# Side-chain replacements in a minibinder against a DUF177 domain-containing protein

A glutamate sits on a helix of the target, its charge close to a hydrophobic patch of leucine, isoleucine and phenylalanine side chains. More acidic residues lie around the site. The target is a DUF177 domain-containing protein from Campylobacterales, and the binder is a helical minibinder of 63 residues.

Target sequence: MKIEFRKLPTVKKDFSTSLLSVKFEGTFCKISSTLAKFETTLRGTIECACCRCSETDTLDLDETFDFLVSDRVHKNEESEDLIIELNNDIIDFDEIIQSEVASFQSEYYLCDTCKENNEDFEKEF

Starting binder sequence: NNMSKKEMEEYILRVIRELKKIFPKKKYKRKIRRYVVYEARRYFRKRGQKGYDELIKRYVSKI

In silico complex, binder last:
């Protein structure tokens, strides 16, 4: 699912889309000429491979994900919200799902054996 | 497809360093991880690169 940034409404609009086993849904609206607000959830299951041993597992995903989208460069702003910068003024919902899944996998993606070993080893060295 | 694996790694590290300057407090680590993933993916996709997700995960997981 793709939407042009210019076509976003100023009143909240509901959306629901999915990629594989992940459902991405919530609301969006423009809040300025350069910013849109997304209030969303991601729910489903994702496949994961341990970064150390490559063992495959399945994780349940149930996350609240609120963020901003911009058609301009918004680096070095004092905003505490995540701001996603667009390529070519297009909001690609599948790309957002993939990026958030990748981000989540990076925080939670050691298998049980590697999690136990990695945390203890790094602290004791 | 104009970037070597080493050049992609250098870009990821540069983005991490710049974001740590903007968000120096430890409470922002998850926010930095998200920003790095989104920015690096945006940058590499625009340039037609492949194989960047494993590289991004490797460096992001160490934040």
């Amino acid at each position: 699912m793709k939407i042009e940034f210019r076509k976003l409404p100023t009143v909240k609009k509901d959306f629901s889309t999915s990629l594989l086993s992940v459902k991405f849904e919530g609301t969006f609206c423009k809040i300025s000429s350069t910013l849109a607000k997304f209030e969303t959830t991601l729910r489903g299951t994702i496949e994961c491979a341990c970064c150390r041993c490559s063992e495959t597992d399945t994780l349940d995903l149930d996350e609240t994900f609120d963020f901003l989208v911009s058609d301009r460069v918004h680096k070095n702003e004092e905003s505490e919200d995540l701001i996603i910068e667009l390529n070519n003024d297009i909001i690609d919902f599948d790309e957002i799902i993939q990026s958030e899944v990748a981000s989540f996998q990076s925080e939670y993606y050691l298998c049980d054996t590697c999690k136990e070993n990695n945390e203890d080893f790094e602290k004791e060295f | 497809n104009n970037m070597s694996k080493k050049e992609m790694e250098e870009y990821i590290l540069r983005v991490i360093r710049e974001l740590k300057k903007i968000f120096p407090k430890k409470k922002y680590k998850r926010k930095i991880r998200r920003y790095v993933v989104y920015e690096a993916r945006r940058y590499f996709r625009k340039r037609g690169q492949k194989g960047y997700d494993e590289l991004i995960k490797r460096y992001v997981s160490k934040i």

All structures here are modelled, so every effect on binding is a prediction, not a measurement. Each round makes its replacements in the parent, the best design so far.

## Round 1: I22R

Ile22, in binder helix 1, rests against target Asn76. The I22R variant is predicted to engage the target more strongly than the parent does, and becomes the new parent. Arg22 only grazes target His74, Asn76 and Glu77. These contacts explain little, though added positive charge may suit the acidic loop.

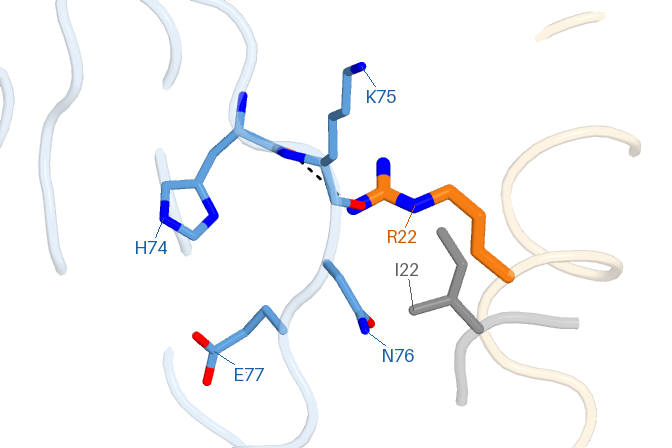
I22R near target His74, Lys75, Asn76 and Glu77, with the old side chain gray, the new one orange and target residues blue. Here and below, any dashes link polar atoms that lie close in one sampled model; the text counts only contacts that most of the models share.

## Round 2: R30E

Arg30, in binder helix 2, forms a salt bridge with target Glu107. The binder bearing R30E falls far short of the parent in the prediction, and Arg30 stays. The variant cannot be placed reliably on the target. Reversing the charge probably turns an attraction into a repulsion.

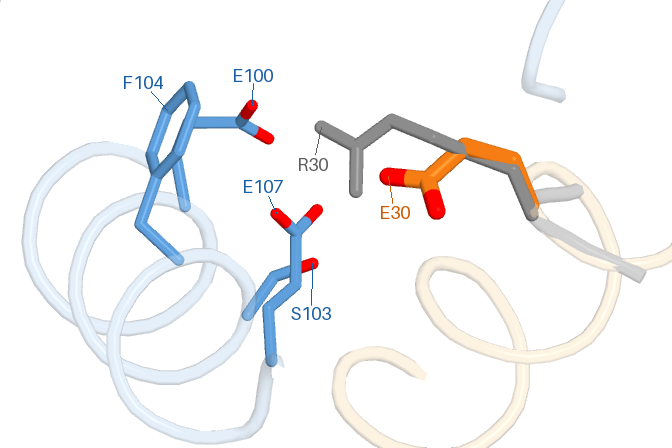
R30E, with the variant laid onto the parent's pose, near target Glu100, Ser103, Phe104 and Glu107.

## Round 3: Y35F

Binder Tyr35, in helix 2, lies against target Leu82. Y35F has an essentially neutral influence on predicted binding, and the parent is retained. Phe35 keeps the Leu82 contact, while binder Tyr38 picks up target Phe65. The ring seems to matter more here than the hydroxyl.

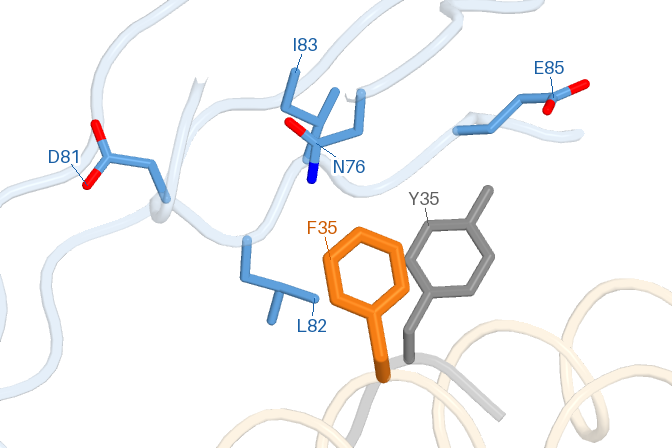
Y35F beside target Asp81, Leu82 and Ile83.

## Round 4: R34N

Arg34, in binder helix 2, lies along target Phe65 and Leu82 and pairs with Glu100, the glutamate beside the hydrophobic patch. In the R34N variant, modelled recognition of the target is far poorer, so Arg34 stays. No dependable binding mode emerges. Short, neutral asparagine presumably supplies neither the reach across the patch nor the charge at its tip.

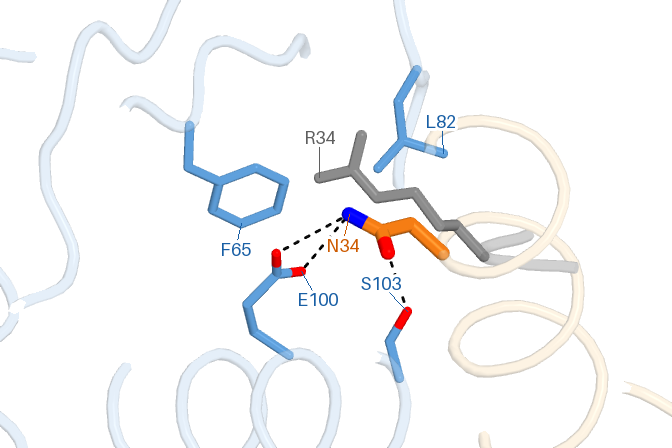
R34N among target Phe65, Leu82, Glu100 and Ser103.

## Round 5: R45H

Arg45, late in binder helix 2, forms salt bridges with target Asp92 and Glu95. With R45H, the predicted interface is worse than the parent's, and the replacement is dropped. His45 only brushes target Asn87. Binder Arg42 loses its backbone hydrogen bond to that residue, although binder Arg30 gains contact with target Phe104. Histidine is probably too short and too weakly charged to serve the acidic pair.

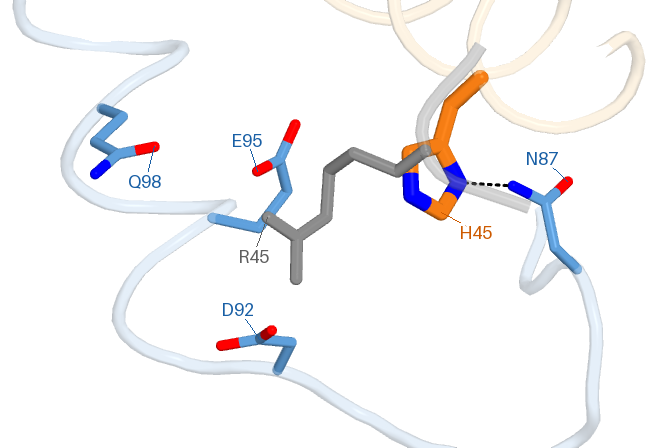
R45H near target Asn87, Asp92, Glu95 and Gln98.

## Round 6: Y28F

Tyr28, early in binder helix 2, makes glancing contact with target Glu80. Of the parent and the Y28F variant, the better predicted binder is the parent, which is kept. Phe28 settles against target Glu78 and Glu80, so more contact does not mean a better result. A ring without a hydroxyl may be a poorer neighbour for carboxylates.

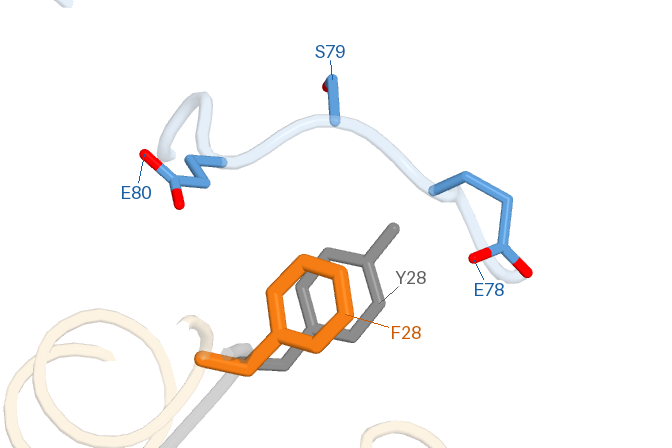
Y28F beside target Glu78, Ser79 and Glu80.

## Round 7: F23R

Phe23, in the loop after binder helix 1, scarcely reaches target Glu77. The F23R variant is predicted to engage the target about as strongly as the parent does, and is not carried forward. Arg23 donates a hydrogen bond to the Glu77 backbone, a gain perhaps offset by the cost of ordering a flexible side chain.

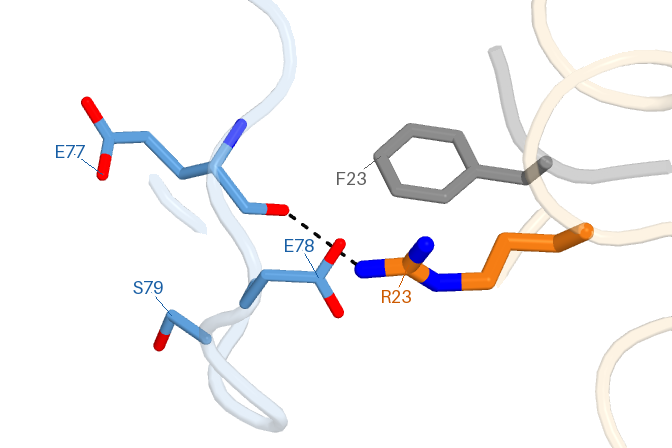
F23R near target Glu77, Glu78 and Ser79.

## Round 8: E39D

Glu39, in binder helix 2, sits near the like charge of target Glu85. The binder bearing E39D underperforms the parent in the model, so Glu39 stays. Asp39 holds no lasting target contact, and binder Lys46 loses touch with target Asn87. Aspartate's lower helix propensity may outweigh any relief from repulsion.

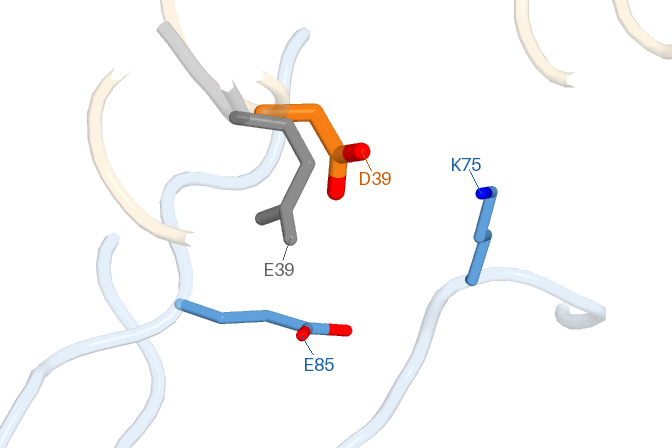
E39D near target Lys75 and Glu85.

## Round 9: R41Q

Arg41, in binder helix 2, forms a salt bridge with target Glu95 and lies against Gln98 and Ser99, hydrogen bonding to both. R41Q strongly disfavors predicted binding and is discarded. The model finds no convincing placement for this variant. Losing the salt bridge and arginine's reach is a plausible cause, though this round cannot separate charge from packing.

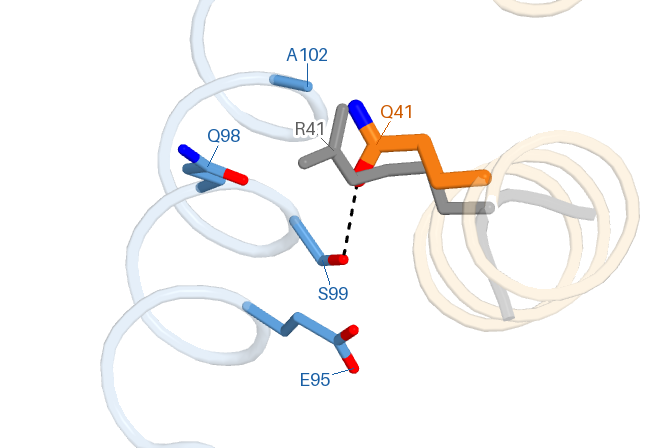
R41Q facing target Glu95, Gln98, Ser99 and Ala102.

## Round 10: K57I

Lys57, in binder helix 3, leans on target Gln105 and Ser106. In the K57I variant, predicted recognition is better, and it becomes the parent. Ile57 keeps both contacts and adds target Ala102. Binder Ser61 now meets target Tyr109, while binder Lys46 leaves target Asn87. The lysine has no salt bridge to give up, so a branched hydrocarbon probably fits this uncharged stretch better.

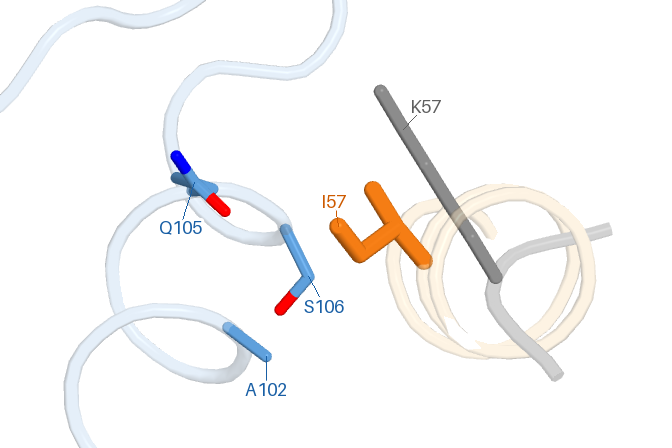
K57I against target Ala102, Gln105 and Ser106.

## Round 11: R22F

In this parent, binder Arg22 rests on target Glu77. The computed interface for R22F is worse than the parent's, so Arg22 remains. Phe22 finds no stable partner. Isoleucine and phenylalanine both trail arginine here, which suggests that charge is more useful than hydrophobic bulk near this loop.

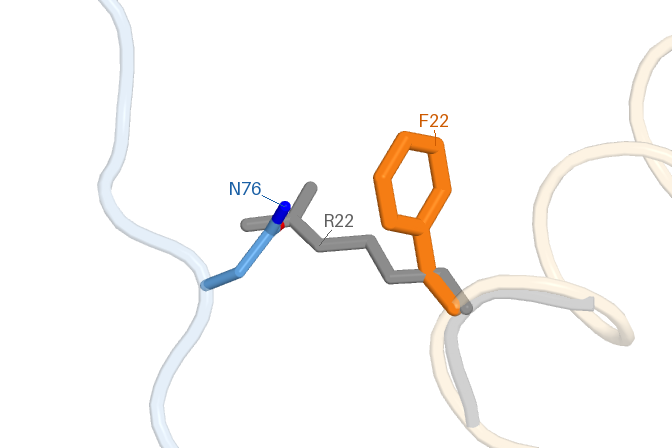
R22F near target Asn76, with the old binder laid onto the new pose.

## Round 12: K31F

Lys31, in binder helix 2, hydrogen bonds to the backbone of target Glu80. Between the parent and the K31F variant, the prediction favors the parent, which is kept. Phe31 lies against Glu80 without that bond. Binder Tyr35 also loses its hydrogen bond to the target Ile83 backbone, and binder Ser61 loses target Tyr109. The rigid ring may nudge the binder out of position.

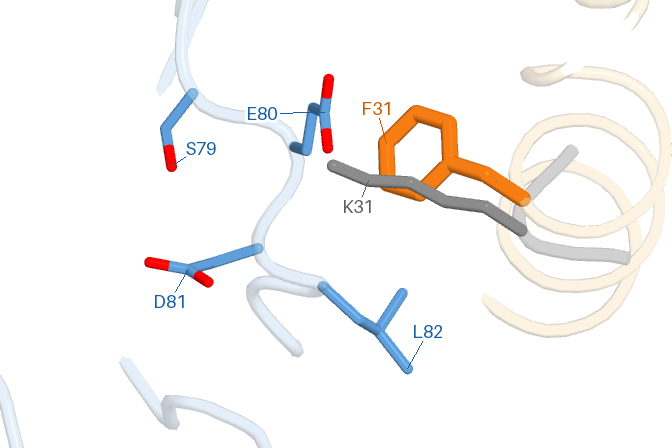
K31F beside target Ser79, Glu80, Asp81 and Leu82.

## Round 13: F23Y, K31L and R41I

In the parent, Phe23 has no persistent target contact, Lys31 bonds to the target Glu80 backbone, and Arg41 engages target Glu95, Gln98 and Ser99. The variant with F23Y, K31L and R41I is predicted to engage the target more strongly than the parent does, and all three replacements are carried forward.

Tyr23 still has no regular partner. Leu31 nestles against target Glu80 and Leu82, and Ile41 stays against Gln98 and Ser99 without arginine's polar bonds. Binder Tyr28 gains contact with target Glu80, and binder Tyr35 and Arg42 gain hydrogen bonds to the target backbone at Asp81 and Glu85, respectively. Binder Val37 loses target Ser103. A closer fit along the target's loop and strand may explain the gain, but no single replacement can be credited.

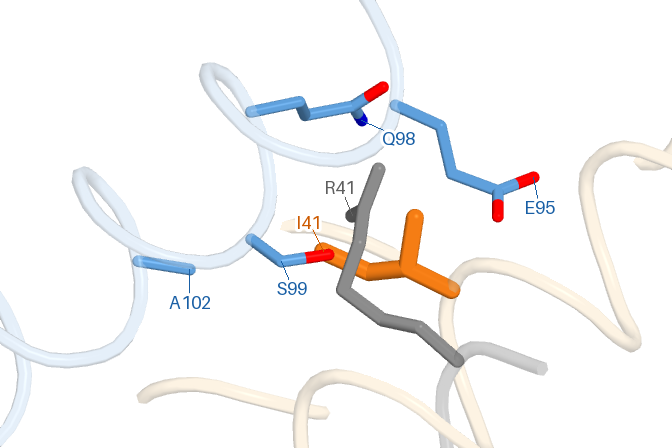
R41I facing target Glu95, Gln98, Ser99 and Ala102.

## Round 14: L31Y

Binder Leu31 touches target Glu80 and Leu82. The binder bearing L31Y is predicted to underperform the parent, so Leu31 stays. Tyr31 contacts target Asn76, Asp81 and Leu82, and its surroundings rearrange. Binder Arg22, Tyr23 and Tyr28 find new partners, but binder Lys27 and Tyr28 let go of target Glu80, and Tyr35 loses its bond to target Asp81. As with K31F, an aromatic ring seems to displace useful contacts.

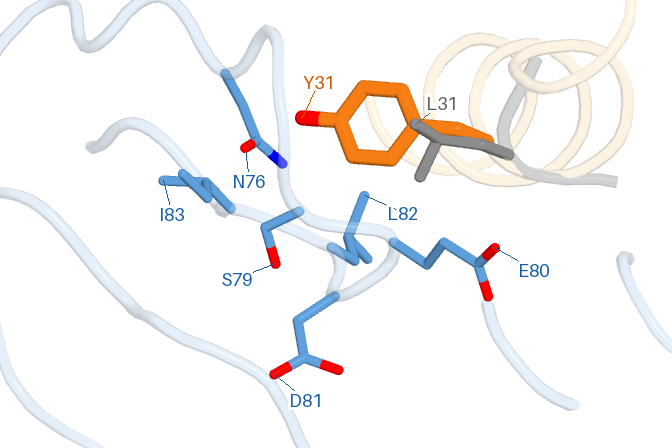
L31Y among target Asn76, Glu80, Asp81 and Leu82.

## Round 15: L31F, R45I and Y52L

Binder Leu31 sits on target Glu80 and Leu82, and binder Arg45 pairs with target Asp92 and Glu95. Both Arg45 and Tyr52, in binder helix 3, hydrogen bond to target Gln98. Together, L31F, R45I and Y52L strongly disfavor predicted binding, and none is kept. There is no trustworthy complex to inspect. Earlier rounds cast suspicion on the ring at 31 and the loss of Arg45, but each replacement's share is unknown.

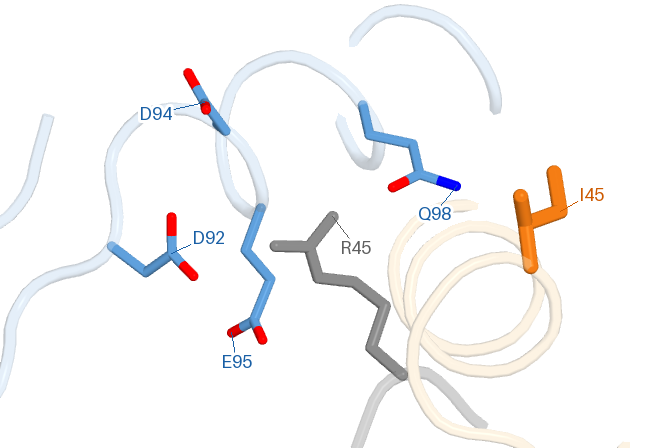
R45I, with the variant laid onto the parent's pose, near target Asp92, Asp94, Glu95 and Gln98.

## Round 16: I41R

Binder Ile41 rests on target Gln98 and Ser99. In the I41R variant, modelled recognition is better, and it becomes the parent. Arg41 recovers its salt bridge with target Glu95 and its hydrogen bonds to Gln98 and Ser99, the likely source of the gain. Binder Tyr28 bonds to target Glu80 and binder Val37 regains target Ser103. Meanwhile, binder Arg34 loses target Phe65, and binder Arg45 loses its bonds to target Asp92 and Gln98.

The gain in round 13 therefore appears to come from F23Y, K31L or both, in spite of R41I.

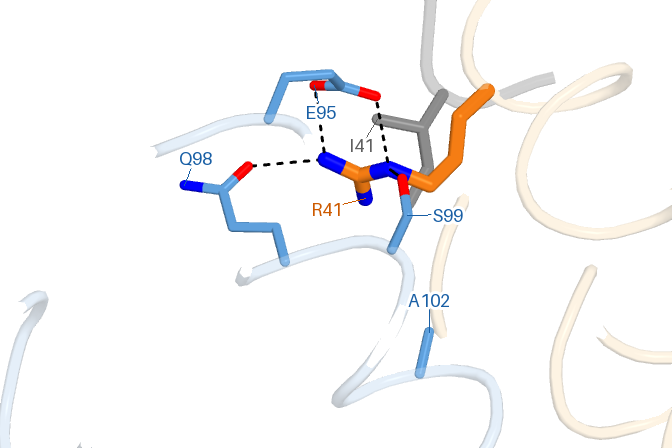
I41R facing target Glu95, Gln98, Ser99 and Ala102.

## Round 17: Y28S, E39Y and K46E

Along binder helix 2, Tyr28 touches and hydrogen bonds to target Glu80, Glu39 has no settled contact, and Lys46 skims target Asn87. With Y28S, E39Y and K46E, the predicted interface is worse than the parent's, and all three are dropped. Ser28 loses Glu80, while Tyr39 and Glu46 hydrogen bond to target Glu85 and Asn87, respectively. Binder Arg30 and Arg34 also gain contacts, but binder Tyr38 loses target Leu82, Ser99 and its hydrogen bond to Glu100. The new bonds probably cannot repay these central losses.

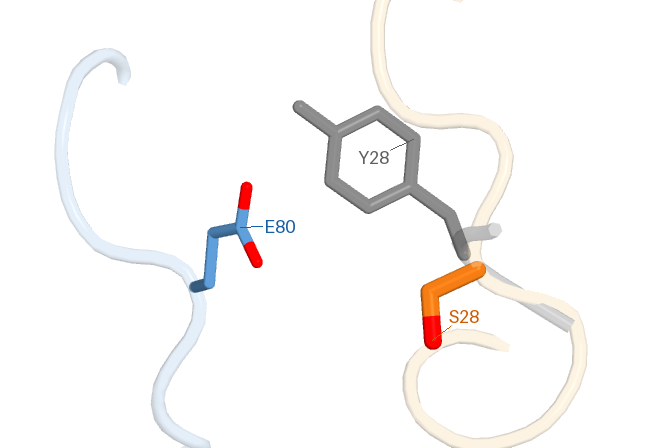
Y28S beside target Glu80.

## Round 18: E39Y

E39Y now comes alone, at a binder position with no settled target contact. Of the parent and this variant, the parent is expected to bind better, and is kept. Tyr39 only grazes target Glu85. Binder Arg34 regains target Phe65, but binder Tyr28 loses its hydrogen bond to target Glu80, and binder Tyr38 disengages from target Glu100. Both Tyr39 variants lose that Glu100 hydrogen bond, suggesting that bulk at 39 disturbs the neighbouring tyrosine.

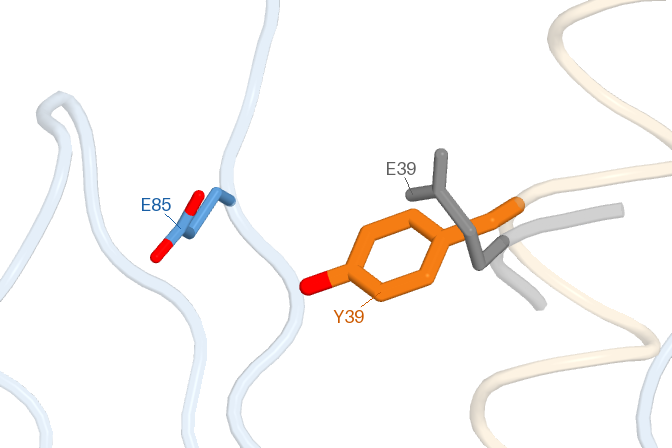
E39Y beside target Glu85.

## The final design

The best design is the round 16 variant, which differs from the start by I22R, F23Y, K31L and K57I. It is predicted to bind far better than the start, and its interface is modelled with confidence.

Final binder sequence: NNMSKKEMEEYILRVIRELKKRYPKKKYKRLIRRYVVYEARRYFRKRGQKGYDELIIRYVSKI

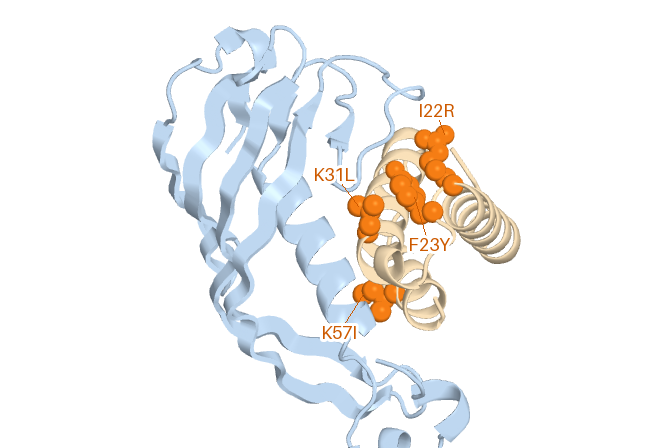
The final complex, with the target pale blue, the binder pale orange and the side chains that differ from the start as orange spheres.

## What this target wants from a binder

The predictions favor a helix that lines up arginines with the target's glutamates: binder Arg30 with Glu107, Arg34 with Glu100, and Arg41 and Arg45 with Glu95. Among them, binder Tyr38 covers target Leu82, Ile84 and Ile96 and hydrogen bonds to Glu100, though its importance is inferred from contacts alone. Either tyrosine or phenylalanine serves at binder position 35.

Aliphatic side chains are favored at binder position 57, with isoleucine against target Ala102, and at 31, where leucine meets target Leu82. Leucine's advantage over lysine is seen only together with F23Y. Near the target's acidic loop, the models prefer binder Arg22 and Tyr28.

The predictions argue against removing the paired arginines, placing aromatic rings at binder positions 22, 31 or 39, shortening Glu39, and trading central contacts for new ones at the edge.